Student: Which surface does this antibody Fv cover on its target, the OB-fold domain of a Microbacterium Gp5/type VI secretion Vgr protein?

Tutor: A patch of short strands and loops, mixing exposed hydrophobic side chains with charged ones. The structures and outcomes we discuss are all computed predictions, with no binding measured.

Student: Here is the target: MPLHRATVLDSADPLGLGRLSVDVPSVGVASIWALPVIPFGARRHRPPEPGTAVWIEFEEGDLSRPVVLGTIPTPE

And the starting binder: VH: QVQLQQSGTELMRPGASVKISCKAFGYTVTDSAMNWMKQRPGQGLDWIGYILYYNDKTTNNRKFKGKATLTVDRSSSTAYMELSSLTSEDSAVYYCARMLLSLVYFDYWGQGTLVTVSA VL: DIVLTQSPTYLAVSLGQRATISCRASESVSSSSSSYLHWYQQKPGQPPKLLIYRASDLESGIPARFSGSGSRTDFTLTINPVETDDVATYYCQQVRGRPFTFGSGTKLEIK

In silico complex, binder last:
């Protein structure tokens, strides 16, 4: 499945599931809530700020099932 | 085509319990929540709560704590709401509505189930 | 709880004219880039029907004469031009915070 670049819009998940709202221009969807992948054994303290660039995929290619894989590093 | 089909009208006595069903068609329920709303005749809508299909986790409006119990059967794609200790205040139309986990709006609603509680 | 106050409660509009319905939230229902405010239409004996989501996005299959605007605490549903099929009660809803809440409703009639 192809990766998509996305931008974090919001982290205050109305369902309390630790999700991020993202804008995904490559597929024309905006403000969709995506689950982040948590590395095995990792602890998460703070959600990324709005404007953070991230990589996402869609489970089974389903546009209603986005998953955030991680941040896209900023160039130096 | 996405469709939600609710069970039929219930005529109930005070103190009884009733269980309303909402069967989902035309989509995979596992990444969704089922929301329930109450609407008394000629009045607005009250949100009762939702249940997540994949883990049965519920979130209820405090206003309905102890009144409404939400369950799901993933194998039949059916959500249920049980109303306990019925009073005349529970007489209303009850709606189920789909919410995909990635989207936070109610795009498809069941046809409604009328519950009437009378002495 | 976030209270949504709709005005007017009752609205009578001539065919072909513009109808404007206001929804005011007791606290912001927006982030920097999204508003978690939706509009529904309900005709007697029918369930509510989603018209506008995220304040201004038109739901698939809804005529373009419906539009939404606003942010934070002040939102507007506009119907232009009003047609006979638009006789209904209109509700705003917020999903920014739980419990999710609905406005008290605005009943639209043709005069």
């Amino acid at each position: 499945m192809p990766l998509h670049r996305a931008t974090v819009l919001d982290s205050a998940d109305p369902l309390g599931l630790g999700r991020l709202s993202v804008d995904v221009p490559s597929v024309g969807v905006a403000s969709i809530w995506a689950l982040p992948v948590i590395p095995f054994g990792a602890r998460r303290h703070r959600p990324p700020e709005p404007g953070t660039a991230v990589w996402i995929e869609f489970e089974e290619g389903d546009l209603s099932r986005p998953v955030v894989l991680g941040t896209i590093p900023t160039p130096e | 085509q996405v469709q939600l089909q609710q069970s039929g009208t219930e005529l109930m006595r005070p103190g009884a319990s009733v269980k309303i069903s909402c069967k989902a068609f035309g989509y995979t329920v596992t990444d969704s929540a089922m929301n329930w709303m109450k609407q008394r005749p000629g009045q607005g809508l009250d949100w009762i709560g939702y249940i997540l299909y994949y883990n049965d986790k519920t979130t209820n409006n405090r206003k309905f704590k102890g009144k409404a119990t939400l369950t799901v059967d993933r194998s039949s794609s059916t959500a249920y709401m049980e109303l306990s200790s019925l009073t005349s205040e529970d007489s209303a139309v009850y709606y189920c509505a789909r919410m995909l986990l990635s989207l936070v709006y109610f795009d498809y609603w069941g046809q409604g189930t009328l519950v009437t509680v009378s002495a | 709880d976030i209270v949504l106050t709709q005005s007017p409660t009752y609205l009578a509009v001539s065919l072909g004219q513009r109808a404007t319905i206001s929804c005011r939230a007791s606290e912001s229902v927006s982030s920097s880039s999204s508003s978690y405010l939706h509009w529904y239409q309900q005709k007697p004996g029918q369930p509510p029907k989603l018209l506008i989501y995220r304040a201004s996005d038109l739901e698939s299959g809804i005529p373009a004469r419906f539009s939404g605007s606003g942010s934070r605490t002040d939102f507007t549903l506009t119907i232009n031009p009003v047609e006979t099929d638009d006789v209904a009660t209109y509700y705003c809803q917020q999903v920014r915070g739980r419990p999710f809440t609905f406005g008290s409703g605005t009943k639209l009639e043709i005069k």

Numbering runs sequentially along each chain. HC and LC mark the binder's heavy and light chains, and unmarked residues are the target's. How does predicted binding shift, if at all, with HC Asp31→Ser/LC Tyr36→Lys?

Tutor: It hardly shifts, so the start remains the working design. HC Ser31 loses the salt bridge to Arg65, while LC Lys36 turns tyrosine's hydrogen bond with Asp10 into a salt bridge. Loss and gain may cancel.

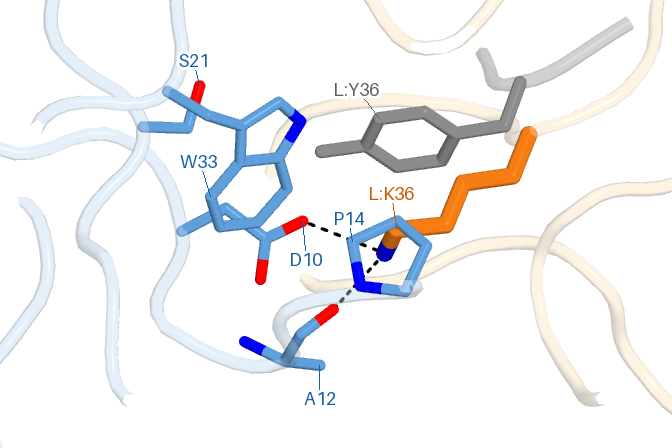
LC Tyr36→Lys near target Asp10 and Trp33, with the old side chain gray, the new one orange and target residues blue. These views use one predicted model apiece and draw its polar contacts as dashes; the text goes by what most predictions agree on, which may be fewer bonds.

Student: How would HC Tyr54→His/HC Leu100→Trp/LC Arg96→Lys change engagement?

Tutor: It weakens predicted engagement. LC Arg96 forms a salt bridge with Asp10, whereas the two HC positions contribute little contact. The variant has no reliable pose, leaving the cause unclear.

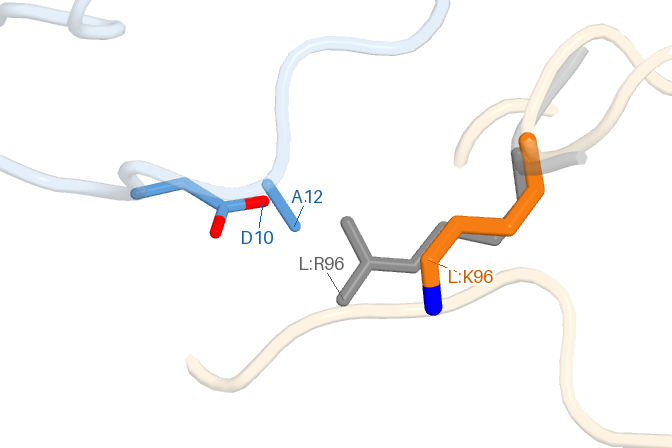
LC Arg96→Lys beside target Asp10 and Ala12.

Student: Does HC Val104→Gly improve binding?

Tutor: No, predicted binding worsens, and the pose becomes uncertain. Valine rests against Pro14 and Trp33. Glycine probably leaves a gap there and loosens the loop.

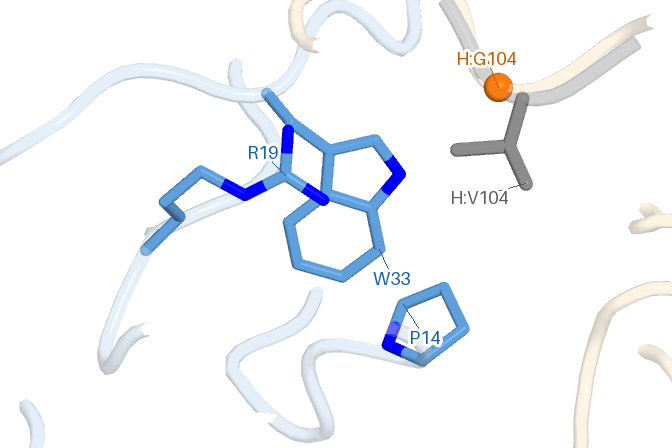
HC Val104→Gly near target Pro14 and Trp33.

Student: Tell me plainly whether HC Tyr50→Lys/LC Ser33→Ile helps or harms.

Tutor: It harms predicted binding badly. HC Tyr50 lies against Leu15 and hydrogen-bonds to its backbone, and LC Ser33 touches Leu9. No dependable pose emerges to show which replacement is responsible.

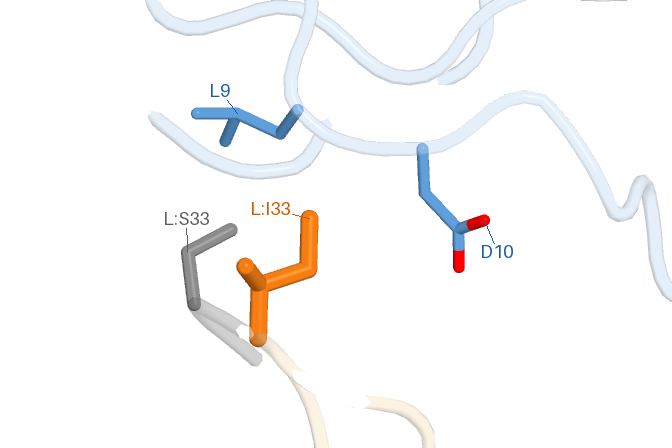
LC Ser33→Ile beside target Leu9 and Asp10.

Student: What would you expect HC Val104→Asp to do to binding strength?

Tutor: Probably strengthen it, and this becomes the working design. Aspartate keeps contact with Trp33 and adds a hydrogen bond, which valine's side chain cannot make. Nearby, the HC Leu103 backbone now bonds to Arg19. Given the glycine result, this position seems to reward a small side chain that engages Trp33.

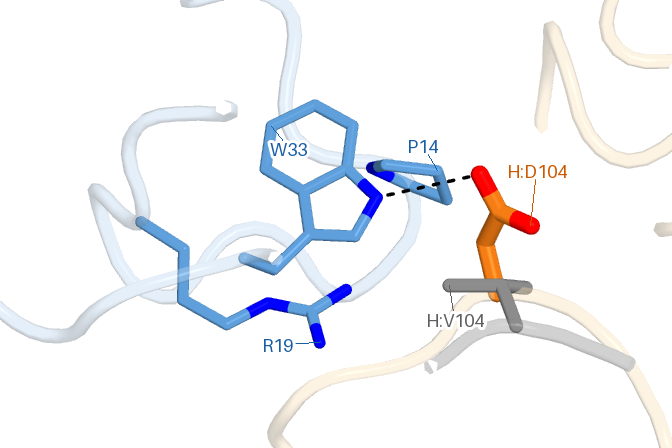
HC Val104→Asp with target Pro14, Arg19 and Trp33.

Student: Give me a call on HC Leu101→Glu/LC Arg98→Tyr: keep, cut, or indifferent?

Tutor: Cut; predicted binding falls sharply. HC Leu101 bonds to Arg19 through its backbone, and LC Arg98 bonds to the Pro14 backbone. Glutamate may be uncomfortable among the nearby target leucines, but the pose is too uncertain to tell.

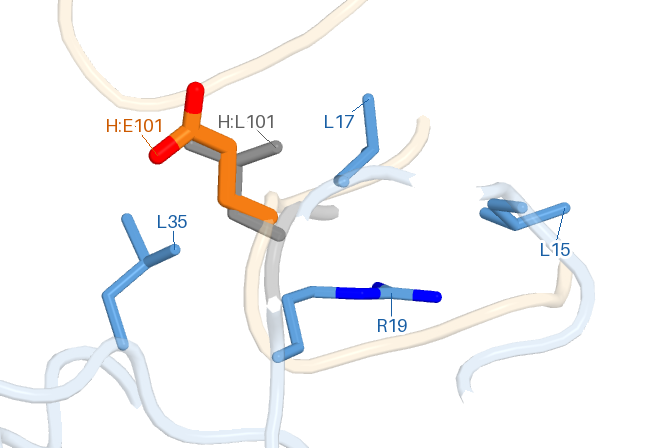
HC Leu101→Glu among target Leu15, Leu17, Arg19 and Leu35.

Student: Which way does binding move with HC Asp31→Val/HC Leu101→Val?

Tutor: Downward, in the prediction. HC Val31 still touches Arg65 but cannot form a salt bridge. HC Val101 preserves its backbone bond to Arg19, although HC Leu103 loses its own. Either mutation could account for the decline.

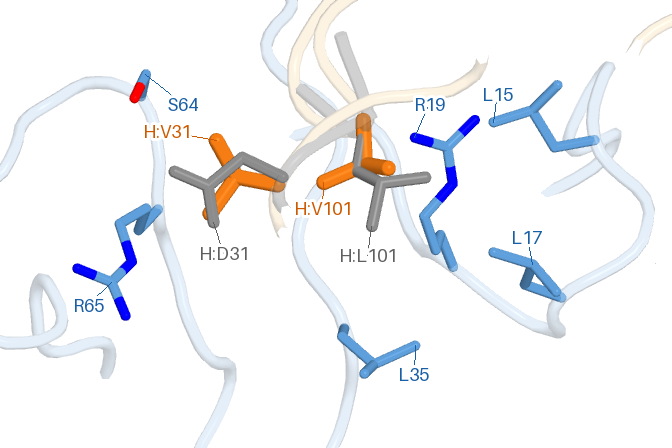
HC Leu101→Val and HC Asp31→Val near target Arg19 and Arg65.

Student: What would HC Ser102→Ile/LC Ser34→Leu do to engagement?

Tutor: It strengthens modelled engagement, so both join the working design. HC Ile102 gives up serine's hydrogen bond to Ser64, keeps the backbone pairing with Trp33 and adds packing against Pro66. LC Leu34 reaches Leu9, where serine only grazed the target's Ser31. Both plausibly bury more hydrophobic surface, and I can't divide the credit.

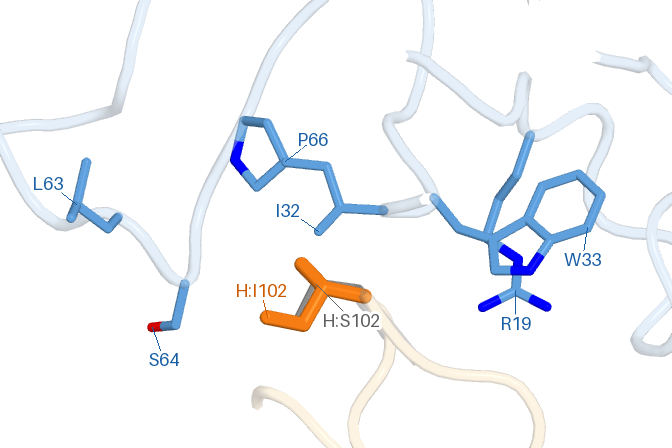
HC Ser102→Ile beside target Trp33, Ser64 and Pro66.

Student: Is LC Ser31→Met/LC Tyr36→Lys an improvement?

Tutor: No, predicted binding is much worse. LC Met31 touches Asp10 and Pro50 but loses serine's hydrogen bond to Asp10. LC Lys36 forms a salt bridge there but leaves Pro14. That lysine appeared in a neutral variant earlier, which casts suspicion on methionine, though the background differs.

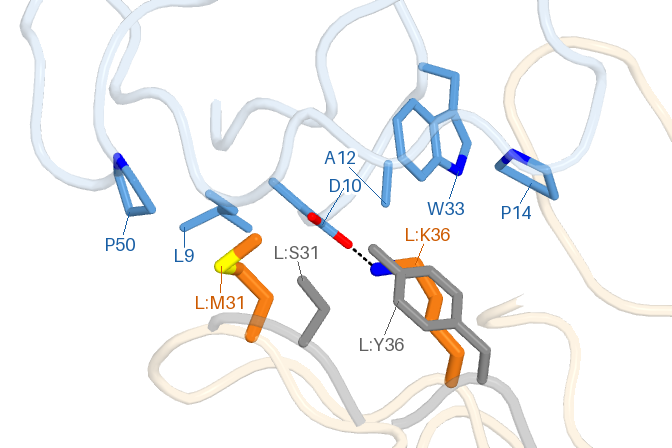
LC Tyr36→Lys and LC Ser31→Met around target Asp10, Trp33 and Pro50.

Student: Does HC Tyr50→Leu/LC Leu34→Gly help or harm?

Tutor: It harms predicted binding. HC Leu50 loses the hydrogen bond to Leu15 and scarcely reaches it, while LC Gly34 abandons Leu9. Both hydrophobic spots end up less covered, a likely explanation.

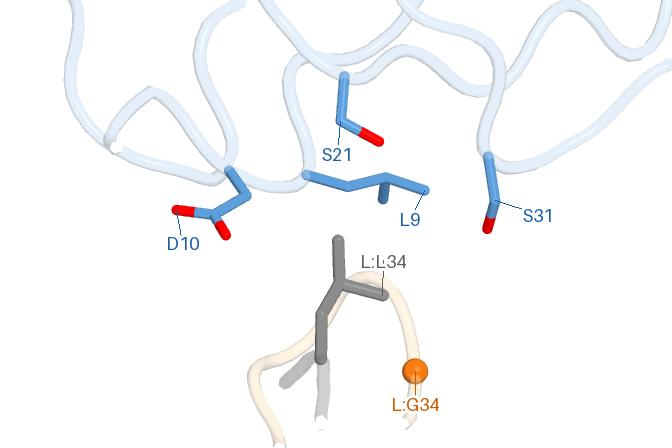
LC Leu34→Gly near target Leu9 and Asp10.

Student: What do you expect from LC Arg98→Gln?

Tutor: Probably no change in binding, so the working design stands. Glutamine donates a hydrogen bond to the Pro14 backbone just as arginine does, suggesting that the positive charge is dispensable.

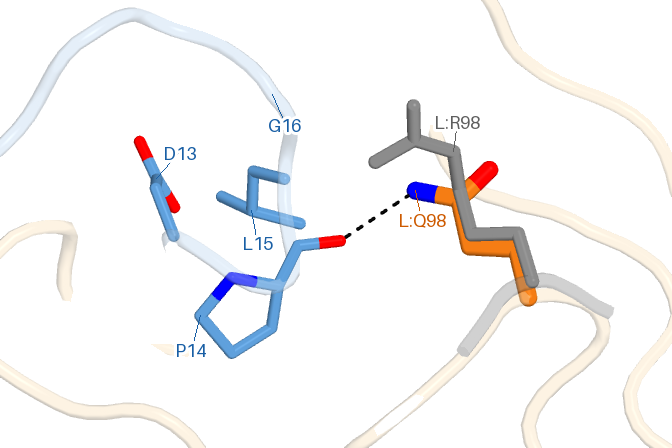
LC Arg98→Gln beside target Pro14 and Leu15.

Student: Keep, cut, or indifferent on HC Tyr50→His/HC Leu52→Tyr/LC Val95→Ile?

Tutor: Cut; modelled binding is far weaker. HC His50 only brushes Leu15, and HC Tyr52 touches Leu17 as leucine does. LC Ile95 largely loses valine's contact with Pro14, and LC Arg98 and LC Phe100 also let go of it. Losing that grip on the proline may be the main cost.

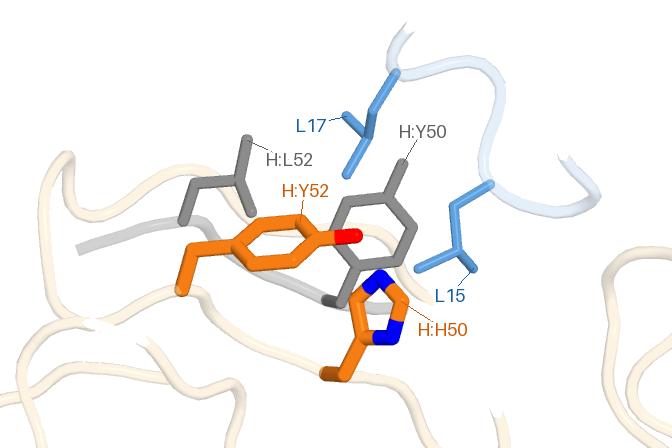
HC Leu52→Tyr and HC Tyr50→His beside target Leu15 and Leu17.

Student: How does binding shift with HC Tyr50→Arg/LC Ser31→Asp/LC Phe100→Tyr?

Tutor: Steeply downward, by prediction. HC Arg50 reproduces tyrosine's contacts with Leu15, and LC Tyr100 swaps packing on Pro14 for a hydrogen bond to its backbone. LC Asp31 replaces a hydrogen bond to Asp10 with a neighboring negative charge. Repulsion is plausible, though this variant doesn't isolate it.

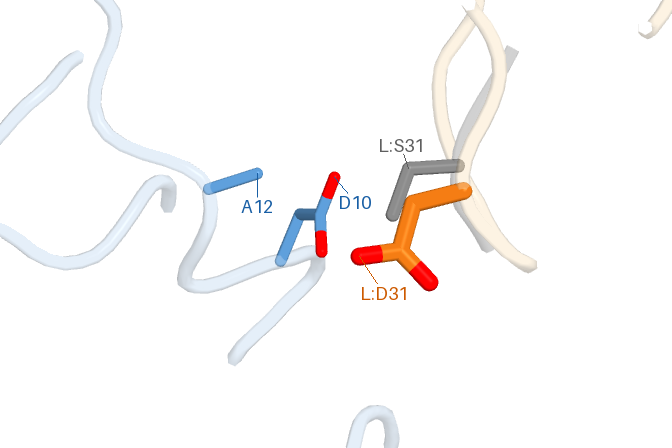
LC Ser31→Asp near target Asp10 and Ala12.

Student: How would HC Tyr50→Asn/LC Ser32→Gly/LC Ser33→Leu alter engagement?

Tutor: It strengthens predicted engagement, and all three enter the working design. LC Leu33, replacing a serine with no lasting contact, packs against Leu9 and Pro50 and pairs its backbone with Leu9. LC Gly32 trades serine's contacts for a backbone bond to Asp10, perhaps letting the loop settle closer. HC Asn50 mostly releases Leu15, so the tyrosine's contacts are not essential here. The LC loop looks the likelier source of the gain.

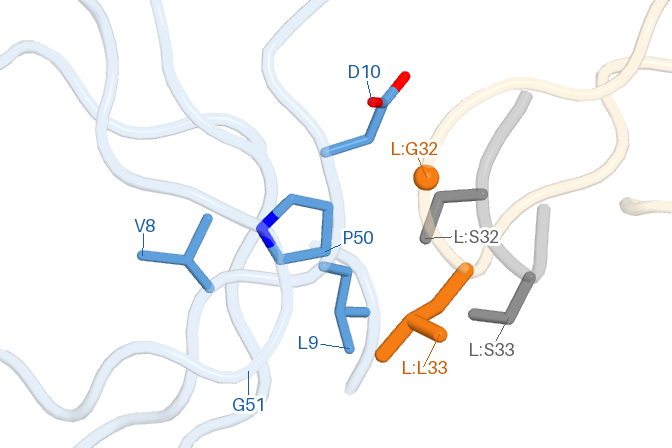
LC Ser32→Gly and LC Ser33→Leu beside target Leu9, Asp10 and Pro50.

Student: Does HC Asp31→Ile/HC Leu52→Ile improve binding?

Tutor: No, it's predicted to be roughly neutral, and neither is retained. HC Ile31 loses the Arg65 salt bridge and a hydrogen bond to Ser64, but also removes a like charge near Asp62. HC Ile52 firms up a faint contact with Leu17. These effects may balance.

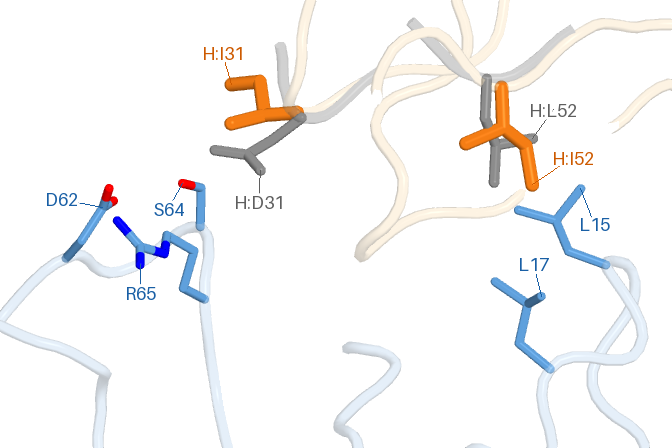
HC Asp31→Ile and HC Leu52→Ile near target Leu17, Asp62, Ser64 and Arg65.

Student: Plainly, does LC Arg98→Gln/LC Phe100→Trp help or harm?

Tutor: It helps predicted binding, and both go into the working design. LC Gln98 bonds to the Pro14 backbone, which arginine by now only skims. The larger ring of LC Trp100 covers Leu15 as well as Pro14. Glutamine alone was neutral earlier, which points toward tryptophan, although arginine still made its bond then.

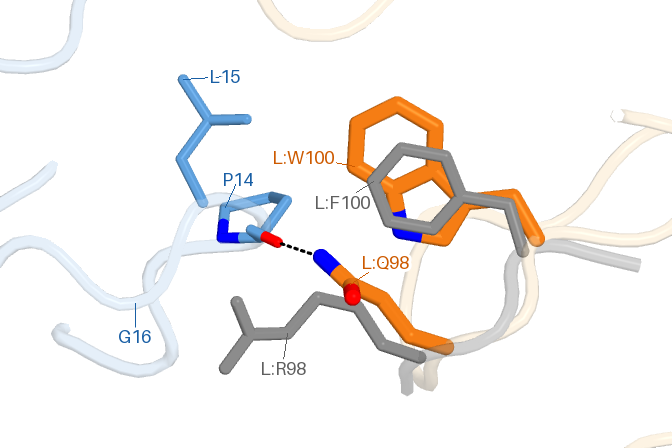
LC Arg98→Gln and LC Phe100→Trp beside target Pro14 and Leu15.

Student: What should HC Met99→Phe/HC Asp104→Phe/LC Gly32→Ser do to binding strength?

Tutor: Probably weaken it greatly. HC Met99 rests on Leu15, HC Asp104 bonds to Trp33, and LC Gly32 bonds to Asp10. The rings may crowd the interface, but without a trustworthy pose that is conjecture.

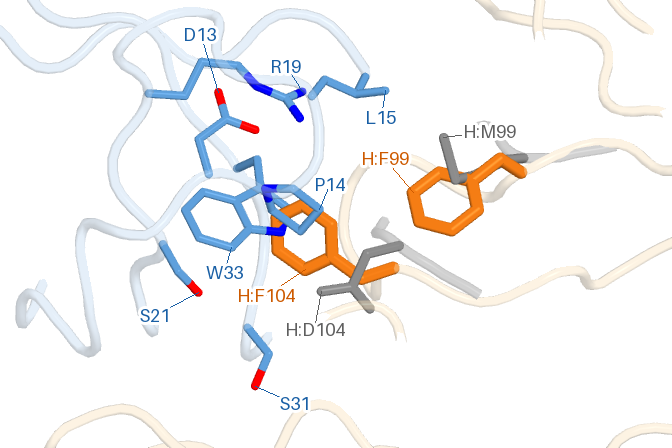
HC Asp104→Phe and HC Met99→Phe, laid onto the earlier design's pose, near target Pro14, Leu15 and Trp33.

Student: Which design comes out best overall?

Tutor: The one carrying HC Tyr50→Asn/HC Ser102→Ile/HC Val104→Asp and LC Ser32→Gly/LC Ser33→Leu/LC Ser34→Leu/LC Arg98→Gln/LC Phe100→Trp. It is predicted to bind far better than the start, with a confidently modelled interface.

Its sequence is: VH: QVQLQQSGTELMRPGASVKISCKAFGYTVTDSAMNWMKQRPGQGLDWIGNILYYNDKTTNNRKFKGKATLTVDRSSSTAYMELSSLTSEDSAVYYCARMLLILDYFDYWGQGTLVTVSA VL: DIVLTQSPTYLAVSLGQRATISCRASESVSSGLLSYLHWYQQKPGQPPKLLIYRASDLESGIPARFSGSGSRTDFTLTINPVETDDVATYYCQQVRGQPWTFGSGTKLEIK

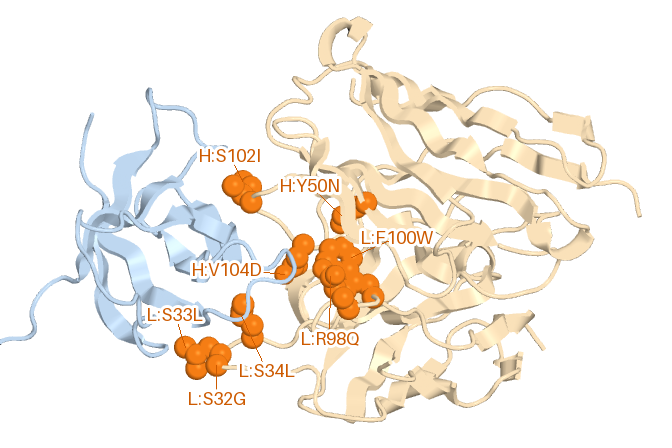
The whole final complex, with the target pale blue, the binder pale orange and side chains that differ from the start as orange spheres.

Student: So what does this target want from a binder?

Tutor: The predictions favor hydrophobic cover anchored by hydrogen bonds. Leucines at LC 33 and 34 cover Leu9. LC Val95, LC Trp100 and HC Met99 surround Pro14 and Leu15, with a donor at LC 98 for the Pro14 backbone. HC Ile102 packs against Pro66 while its backbone pairs with Trp33, and HC Leu101 holds Arg19 through its backbone.

Among polar contacts, they favor a small hydrogen-bond acceptor at HC 104 for Trp33, the clearest single gain, and partners for Asp10, supplied by LC Ser31, LC Tyr36 and the LC Gly32 backbone. The HC Asp31 salt bridge appears negotiable.

They disfavor glycine at HC 104. More tentatively, since these mutations came in combinations, avoid bulky rings at HC 99 and 104, replacing HC Leu101, methionine or a negative charge at LC 31, and changes that uncover Leu9 or Pro14.